# Varying an antibody Fv against dihydrofolate reductase

A tryptophan set in a proline-rich loop is the most distinctive residue of this site on dihydrofolate reductase. The site also takes in short strands, other loops and several acidic side chains. Every structure and every effect on binding described here comes from computation, not measurement.

Target sequence: MAHVIGDRVRTLVDAPAGWPGAASFPAGTEGTVSGLPVKPSTDYGVVLDGDPDQLPASYEPDEITAAD

Starting Fv: VH: QVQLVQSGAEVKKPGASVKVSCKASGYQFITYTLNWMRQAPGQGLEWMGWILPHKPITKYADKFQGRVTFTLDTSISTAYMELSRLRSDDTAVYYCARISWTRLAADYWGQGTLVTVSS VL: DVVMTQSPLSLPVTLGQPASISCRSSQSLLDSDGYTFLHWYLQKPGQSPQLLIYKVSNRFSGVPDRFSGSGSGTDFTLKISRVEAEDVGVYYCMQYSTGTYTFGQGTKLEIK

The two are predicted to dock like this:
């Protein structure tokens, strides 16, 4: 399944806090696709809802799904 | 696929500095932290610190605070580790590794760069 | 700093037999959100380390199911149900907590 920039997605895996004071995001968090895979890789950039840093986090296709 | 390709071996004298590069490909460079580790001959792995390109944020292991600096050139997806005031016990293979966002684990490693410090 | 202590440091094993490696932390690795970031790596001779097990018990992609991880709190174990020749190398545990990573000393697995 392919996503495009601007698509709404929901995560299927947890994103723990990566440093002291960072936000963590449980599986099921929604976000917006902000980057597409750069061949030969398959990962997407996703900005998760509620991330104060607006970090484009990396997710493989099987770690996200379309949001309802 | 993810690749991390490091610069070639270096020979340095005590008191000098060394700068090791780590060129990333196959993923969105600015979204992952890169860790730096080293391994002295016949010894175990030692964590030196990480850099997050996006903000940027760095964290250095206490042992290396004040001697090590991490930098980036995002236009070529390359990270750098510079270690100053080298001593003979800094002789080691230096590795860069990408941290998996969802696991906080080093999932892809560079091939390593041997730095030899000798008088 | 969190200190990681592995045992044994040297592990001679007969092909086809099980192997077990212990890793103990100086303080609990269970964080306030219920996560434990304890990982296992294998460094084969002449190679960079490779991820085997992440977050205590999860096999990384492509890792055979003869490798398993277990444990909690301060005590963690890597098991190999039947050792194969390709399993030779040095095994490291690695932890993450509060922005820092530390490795165990390594366990050298050899075929005797």
């Amino acid at each position: 399944m392919a996503h495009v920039i601007g698509d709404r997605v929901r995560t299927l895996v947890d994103a723990p806090a990566g440093w002291p004071g960072a936000a963590s995001f449980p599986a099921g968090t929604e976000g917006t696709v902000s980057g597409l895979p750069v061949k030969p890789s398959t990962d997407y950039g996703v900005v998760l809802d509620g991330d104060p840093d607006q970090l484009p986090a990396s997710y493989e296709p099987d770690e996200i799904t379309a949001a309802d | 696929q993810v690749q991390l390709v490091q610069s070639g071996a270096e020979v340095k004298k005590p008191g000098a500095s060394v700068k090791v590069s780590c060129k990333a490909s196959g993923y969105q460079f600015i979204t992952y932290t890169l860790n730096w580790m080293r391994q002295a001959p016949g010894q175990g792995l030692e964590w030196m610190g990480w850099i997050l390109p996006h903000k940027p944020i760095t964290k250095y292991a206490d042992k290396f605070q004040g001697r090590v600096t991490f930098t980036l050139d995002t236009s070529i997806s390359t990270a750098y580790m510079e270690l100053s005031r080298l001593r003979s016990d800094d002789t080691a293979v230096y590795y860069c590794a990408r941290i998996s966002w969802t696991r906080l684990a080093a999932d892809y490693w560079g091939q390593g760069t041997l730095v030899t410090v000798s008088s | 700093d969190v200190v990681m202590t592995q045992s044994p440091l040297s592990l001679p094993v007969t092909l086809g037999q099980p192997a077990s490696i212990s890793c103990r932390s100086s303080q609990s690795l269970l964080d306030s959100d219920g996560y434990t970031f304890l990982h296992w790596y294998l460094q084969k001779p002449g190679q960079s380390p490779q991820l085997l097990i992440y977050k205590v018990s999860n096999r990384f992609s492509g890792v055979p199911d003869r490798f398993s991880g277990s444990g909690s709190g301060t005590d963690f174990t890597l098991k190999i149900s039947r050792v194969e020749a390709e399993d030779v190398g040095v095994y490291y545990c690695m932890q993450y907590s509060t922005g820092t990573y530390t490795f165990g000393q390594g366990t050298k697995l050899e075929i005797k």

HC and LC mark the antibody's heavy and light chains, each numbered sequentially rather than by an antibody scheme. Each step makes one mutation in the template, the best design so far, and is compared with it.

## Step 1: HC Arg103Trp

HC Arg103Trp, in CDR-H3, is predicted to impair binding severely. The arginine only grazes target Glu63, yet with tryptophan the complex cannot be modelled reliably. Losing a positive charge near an acidic residue may be the cause.

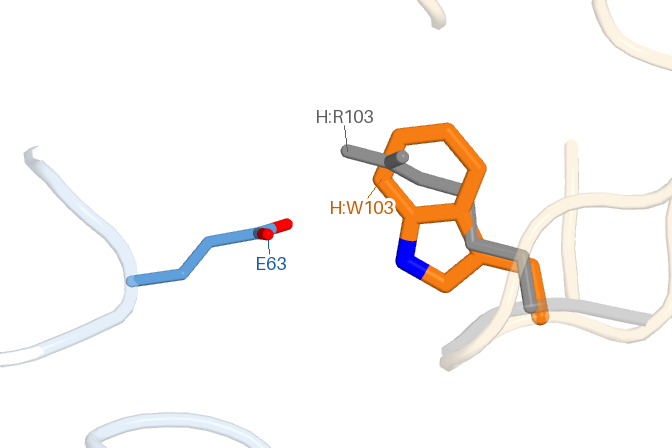
HC Arg103Trp beside target Glu63, overlaid on the template's pose, with the old side chain gray, the new one orange and target residues blue. Throughout, dashed lines are the polar contacts of just the one model drawn; the text goes by what most predictions agree on, which may be fewer bonds.

## Step 2: LC Phe37Asp

Predicted affinity decreases with LC Phe37Asp in CDR-L1. The phenylalanine rests against target Pro16, whereas the variant has no dependable binding mode. Aromatic rings pair well with proline, and a small, charged aspartate probably cannot replace that surface.

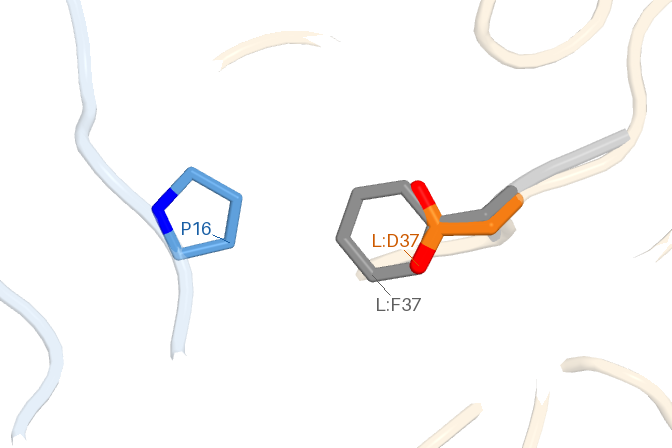
LC Phe37Asp and target Pro16, overlaid on the template's pose.

## Step 3: HC Leu104Thr

The CDR-H3 mutation HC Leu104Thr lowers predicted affinity. Leucine covers target Pro16 and Gly18, and with threonine the antibody's placement becomes uncertain. The shorter, more polar side chain likely fits this nonpolar stretch of loop less well.

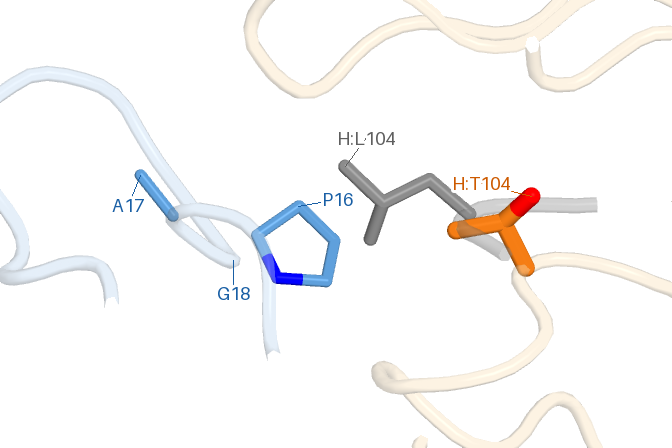
HC Leu104Thr with target Pro16, Ala17 and Gly18.

## Step 4: HC Arg103Gln

With HC Arg103Gln, predicted affinity decreases sharply. No trustworthy complex emerges to compare with arginine's light contact on target Glu63. Glutamine is polar but neutral, which suggests that hydrogen-bonding capacity alone is not enough here.

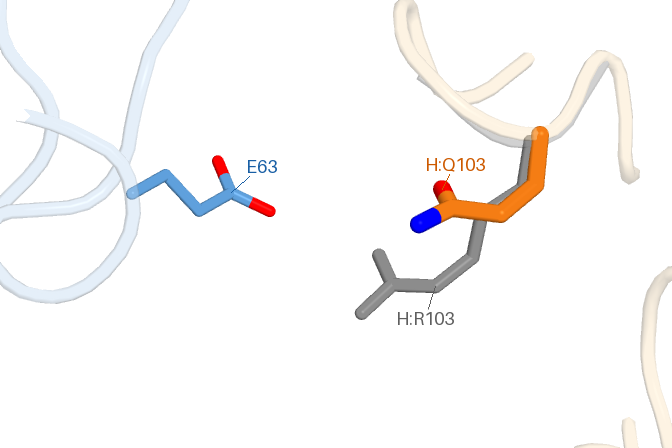
HC Arg103Gln near target Glu63, overlaid on the template's pose.

## Step 5: HC Arg103Ala

HC Arg103Ala is predicted to impair binding greatly, so the starting Fv remains the template. Alanine removes the group that approaches target Glu63, and the binding mode is again unresolved. Since small and large replacements both fare badly, loss of the arginine is a likelier cause than crowding.

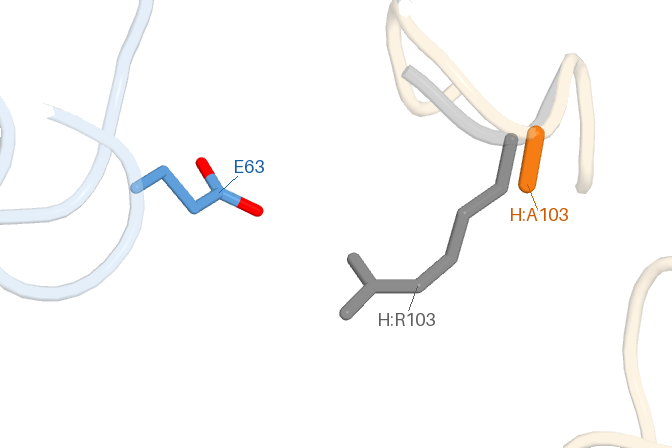
HC Arg103Ala near target Glu63, overlaid on the template's pose.

## Step 6: HC Gly26Trp

HC Gly26Trp, in CDR-H1, is predicted to improve binding and enters the template. Glycine offers only a backbone hydrogen bond to target Ser41. Tryptophan keeps that bond and lays its ring against target Lys39 and Pro40. The added nonpolar contact plausibly outweighs a hydrogen bond lost elsewhere, between LC Tyr96 and the backbone of target Trp19.

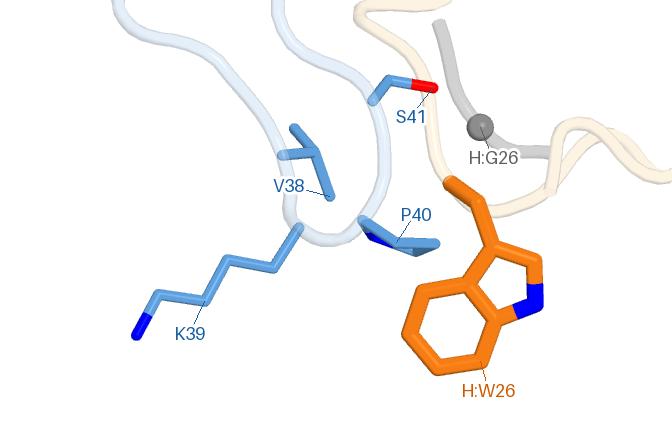
HC Gly26Trp with target Val38, Lys39, Pro40 and Ser41.

## Step 7: LC Thr98Asp

Predicted affinity increases with LC Thr98Asp in CDR-L3, and the mutation is carried forward. Both threonine and aspartate merely brush target Pro20, so the contacts do not explain the gain.

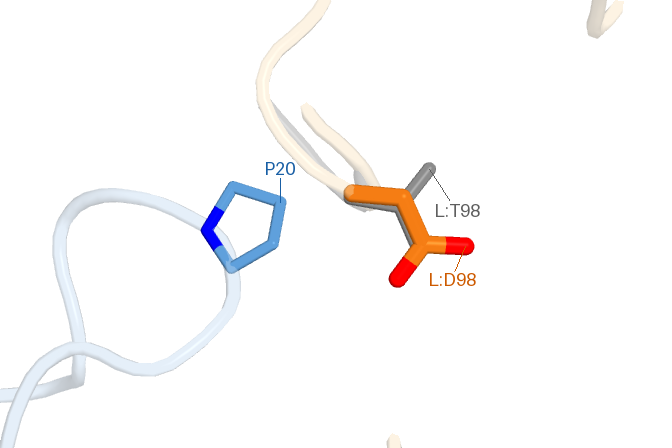
LC Thr98Asp beside target Pro20.

## Step 8: HC Lys55Asn

In CDR-H2, HC Lys55Asn is predicted to impair binding. Lysine lies against target Asp53 and forms a salt bridge with it, while the shorter, neutral asparagine hardly reaches Asp53 or nearby Leu55. The hydrogen bond from HC Tyr32 to target Ser58 also disappears. The broken charge pair is the most direct explanation, and lysine stays.

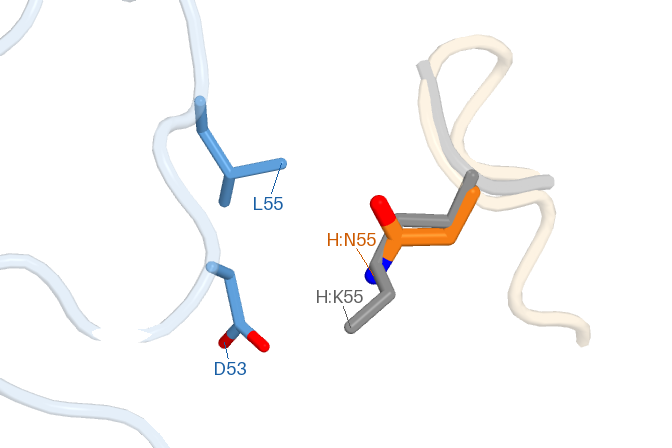
HC Lys55Asn with target Asp53 and Leu55.

## Step 9: HC Arg103Tyr

HC Arg103Tyr brings a large decrease in predicted affinity. In the current template, the arginine forms a salt bridge with target Glu63, whereas tyrosine holds no lasting contact with the target. HC His54 also loses its hydrogen bond to the backbone of target Asp53. All four replacements for this arginine remove its charge, which supports an electrostatic role.

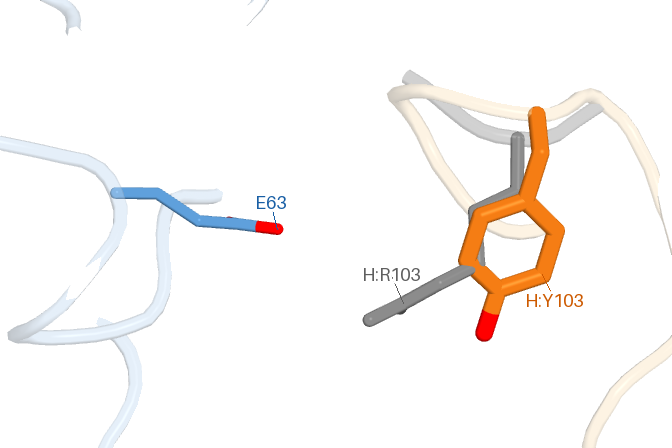
HC Arg103Tyr and target Glu63.

## Step 10: HC Ser100Lys

HC Ser100Lys, in CDR-H3, is predicted to improve binding greatly and joins the template. Serine makes no stable contact with the target. Lysine reaches far enough to form a salt bridge with target Glu63 and hydrogen bonds to both the backbone and side chain of target Ser58.

Nearby, HC Thr31 gains packing against target Ala57 and a backbone-to-backbone hydrogen bond with Ser58. HC Trp101 gains a hydrogen bond to the backbone of target Pro16, although HC His54 loses its bond to the backbone of target Asp53. A long, positive side chain seems to suit this acidic spot and may help seat the surrounding loops.

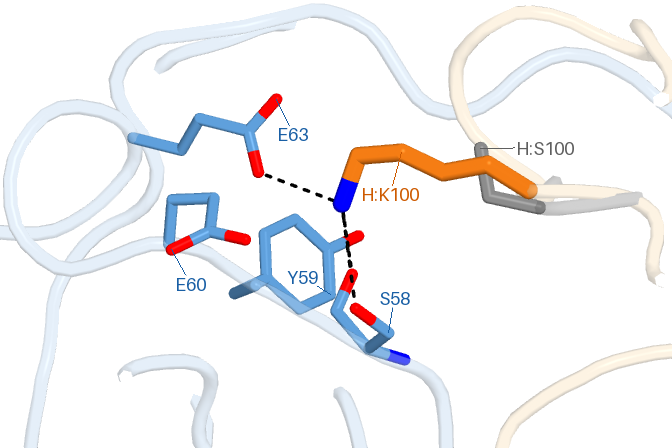
HC Ser100Lys with target Ser58, Tyr59, Glu60 and Glu63.

## Step 11: HC Ile57Val

Predicted affinity is essentially unchanged by HC Ile57Val in CDR-H2, and the template keeps isoleucine. Valine, one carbon smaller, gives up isoleucine's contact with target Trp19. That contact appears dispensable, perhaps because HC Trp50 and HC Leu52 also meet the same ring.

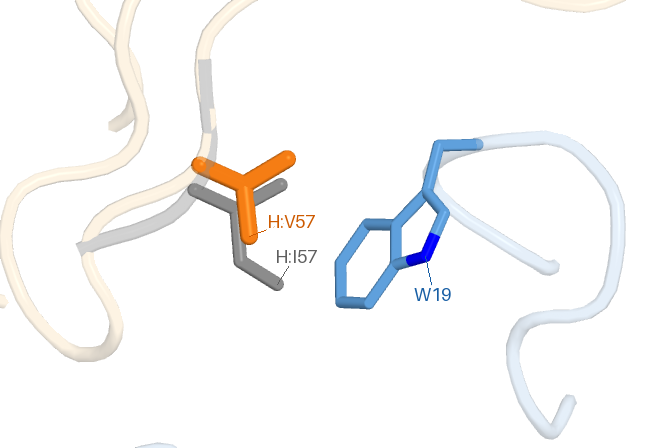
HC Ile57Val beside target Trp19.

## Step 12: HC Thr31Ala

HC Thr31Ala, in CDR-H1, decreases predicted affinity. Threonine lies along target Pro56, Ala57 and Ser58. Alanine keeps the last two contacts and the backbone hydrogen bond with Ser58, but no longer reaches Pro56.

HC Trp101 also loses its packing against target Pro16, Phe25 and Leu48. New contacts from HC Gln28 to target Gly35 and from HC Tyr32 to target Asp43 apparently do not make up for the looser fit.

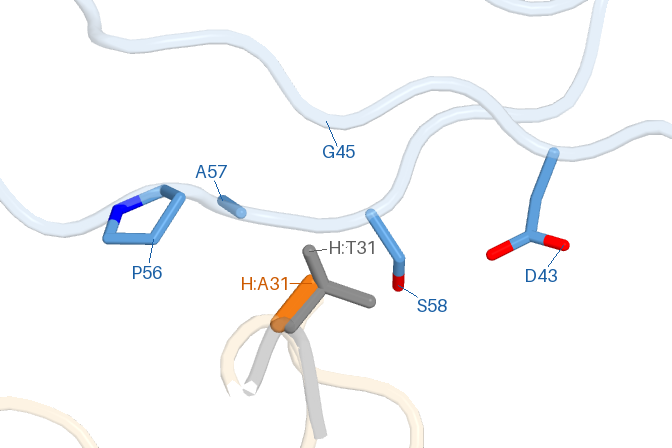
HC Thr31Ala with target Asp43, Gly45, Pro56, Ala57 and Ser58.

## Step 13: HC Thr102Asp

Predicted affinity falls steeply with HC Thr102Asp in CDR-H3. Threonine sits against target Val13 and Tyr59, while aspartate gives up that packing and puts a negative charge close to target Glu63. Hydrogen bonds also break between HC Trp26 and target Ser41, and from HC Thr31 and HC Lys100 to target Ser58. Repulsion and lost packing together probably unsettle the wider interface.

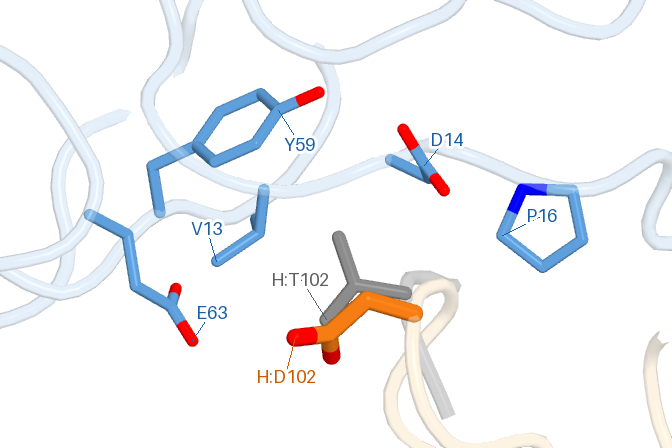
HC Thr102Asp among target Val13, Asp14, Pro16, Tyr59 and Glu63.

## Step 14: HC Thr31Ser

HC Thr31Ser is predicted to impair binding. Serine still touches target Ser58 and forms a hydrogen bond to the backbone of Pro56. However, it lacks threonine's packing on target Pro56 and Ala57 and its backbone bond with Ser58.

HC Trp101 loses its packing on target Pro16, while HC Tyr32 and HC His54 pick up contacts. Serine and alanine both lack threonine's branching methyl group, so the branched shape likely matters, and a hydroxyl alone does not suffice.

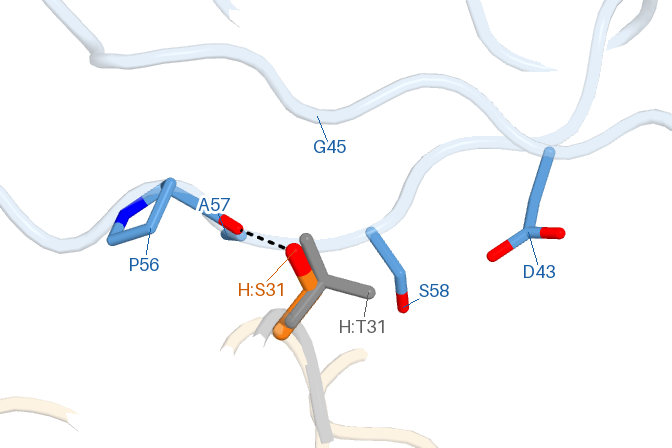
HC Thr31Ser with target Asp43, Gly45, Pro56, Ala57 and Ser58.

## Step 15: HC Tyr27Gln

With HC Tyr27Gln in CDR-H1, predicted affinity decreases. Tyrosine only skims target Val38 and Ser41, and glutamine makes no persistent contact.

The larger changes fall on its neighbours. HC Trp26 loses its backbone bond to target Ser41, and HC Gln28 loses its packing on target Gly35 and its bond to the backbone of Leu36. HC Ile30 and HC Thr31 gain contacts. The tyrosine may therefore act mainly by holding CDR-H1 in shape.

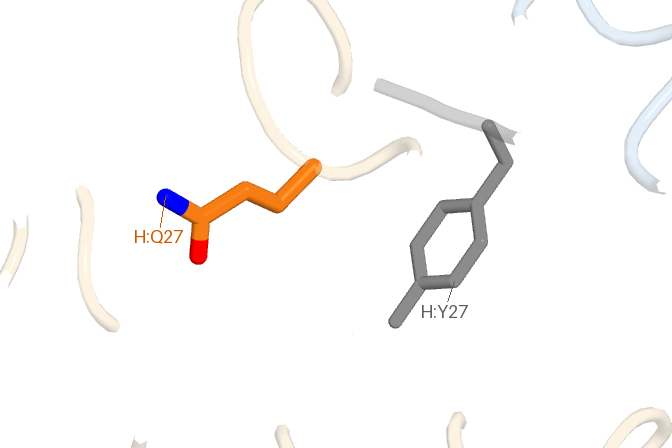
HC Tyr27Gln, with the template overlaid on the variant's pose and no target residue near enough to be drawn.

## Step 16: HC Leu52Val

HC Leu52Val, in CDR-H2, leaves predicted affinity about the same and is not carried forward. Leucine touches target Trp19 and Leu55, and valine keeps only the tryptophan contact. The extra reach seems to add little.

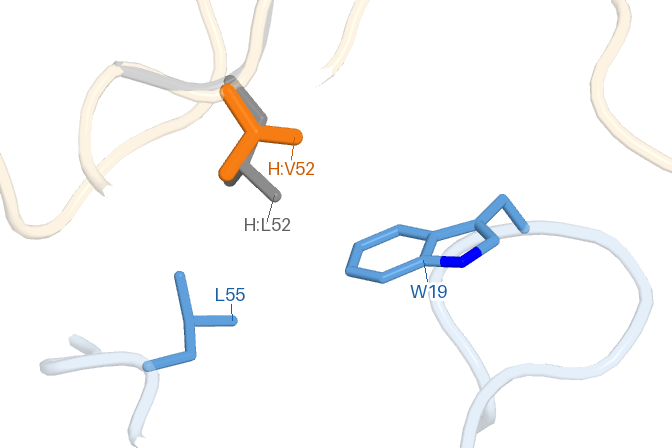
HC Leu52Val with target Trp19 and Leu55.

## The final template: HC Gly26Trp, HC Ser100Lys and LC Thr98Asp

The best design of the series combines HC Gly26Trp, HC Ser100Lys and LC Thr98Asp. Its predicted affinity is far higher than that of the starting Fv, and its interface is modelled with confidence.

Final Fv: VH: QVQLVQSGAEVKKPGASVKVSCKASWYQFITYTLNWMRQAPGQGLEWMGWILPHKPITKYADKFQGRVTFTLDTSISTAYMELSRLRSDDTAVYYCARIKWTRLAADYWGQGTLVTVSS VL: DVVMTQSPLSLPVTLGQPASISCRSSQSLLDSDGYTFLHWYLQKPGQSPQLLIYKVSNRFSGVPDRFSGSGSGTDFTLKISRVEAEDVGVYYCMQYSDGTYTFGQGTKLEIK

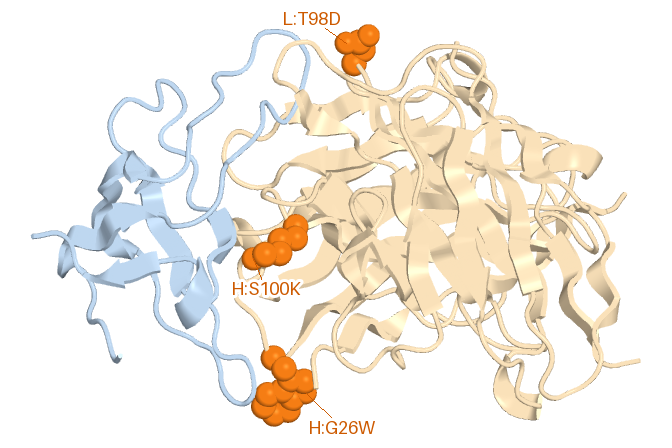
The whole final complex, with the target pale blue, the antibody pale orange and the side chains that differ from the start as orange spheres.

## What this target wants from a binder

Above all, the predictions favor long, positive side chains facing target Glu63, supplied by HC Lys100 and HC Arg103. They favor another charge pair between HC Lys55 and target Asp53.

Around the target's prolines, they favor aromatic or branched side chains: HC Trp26 on Pro40, LC Phe37 and HC Leu104 on Pro16, and HC Thr31 on Pro56. Tyrosine is preferred to glutamine at HC position 27, possibly as a support for its loop, and aspartate to threonine at LC position 98, for reasons that remain unclear. HC Trp101 packs broadly in the model, though no step tests it. Beside the conspicuous target Trp19 there is more latitude, since either HC Leu52 or HC Ile57 can shrink to valine with little predicted effect.

The predictions argue most strongly against neutral replacements for HC Arg103 and an acidic residue in place of HC Thr102. They also disfavor smaller or more polar side chains where the antibody covers target Pro16 and Pro56.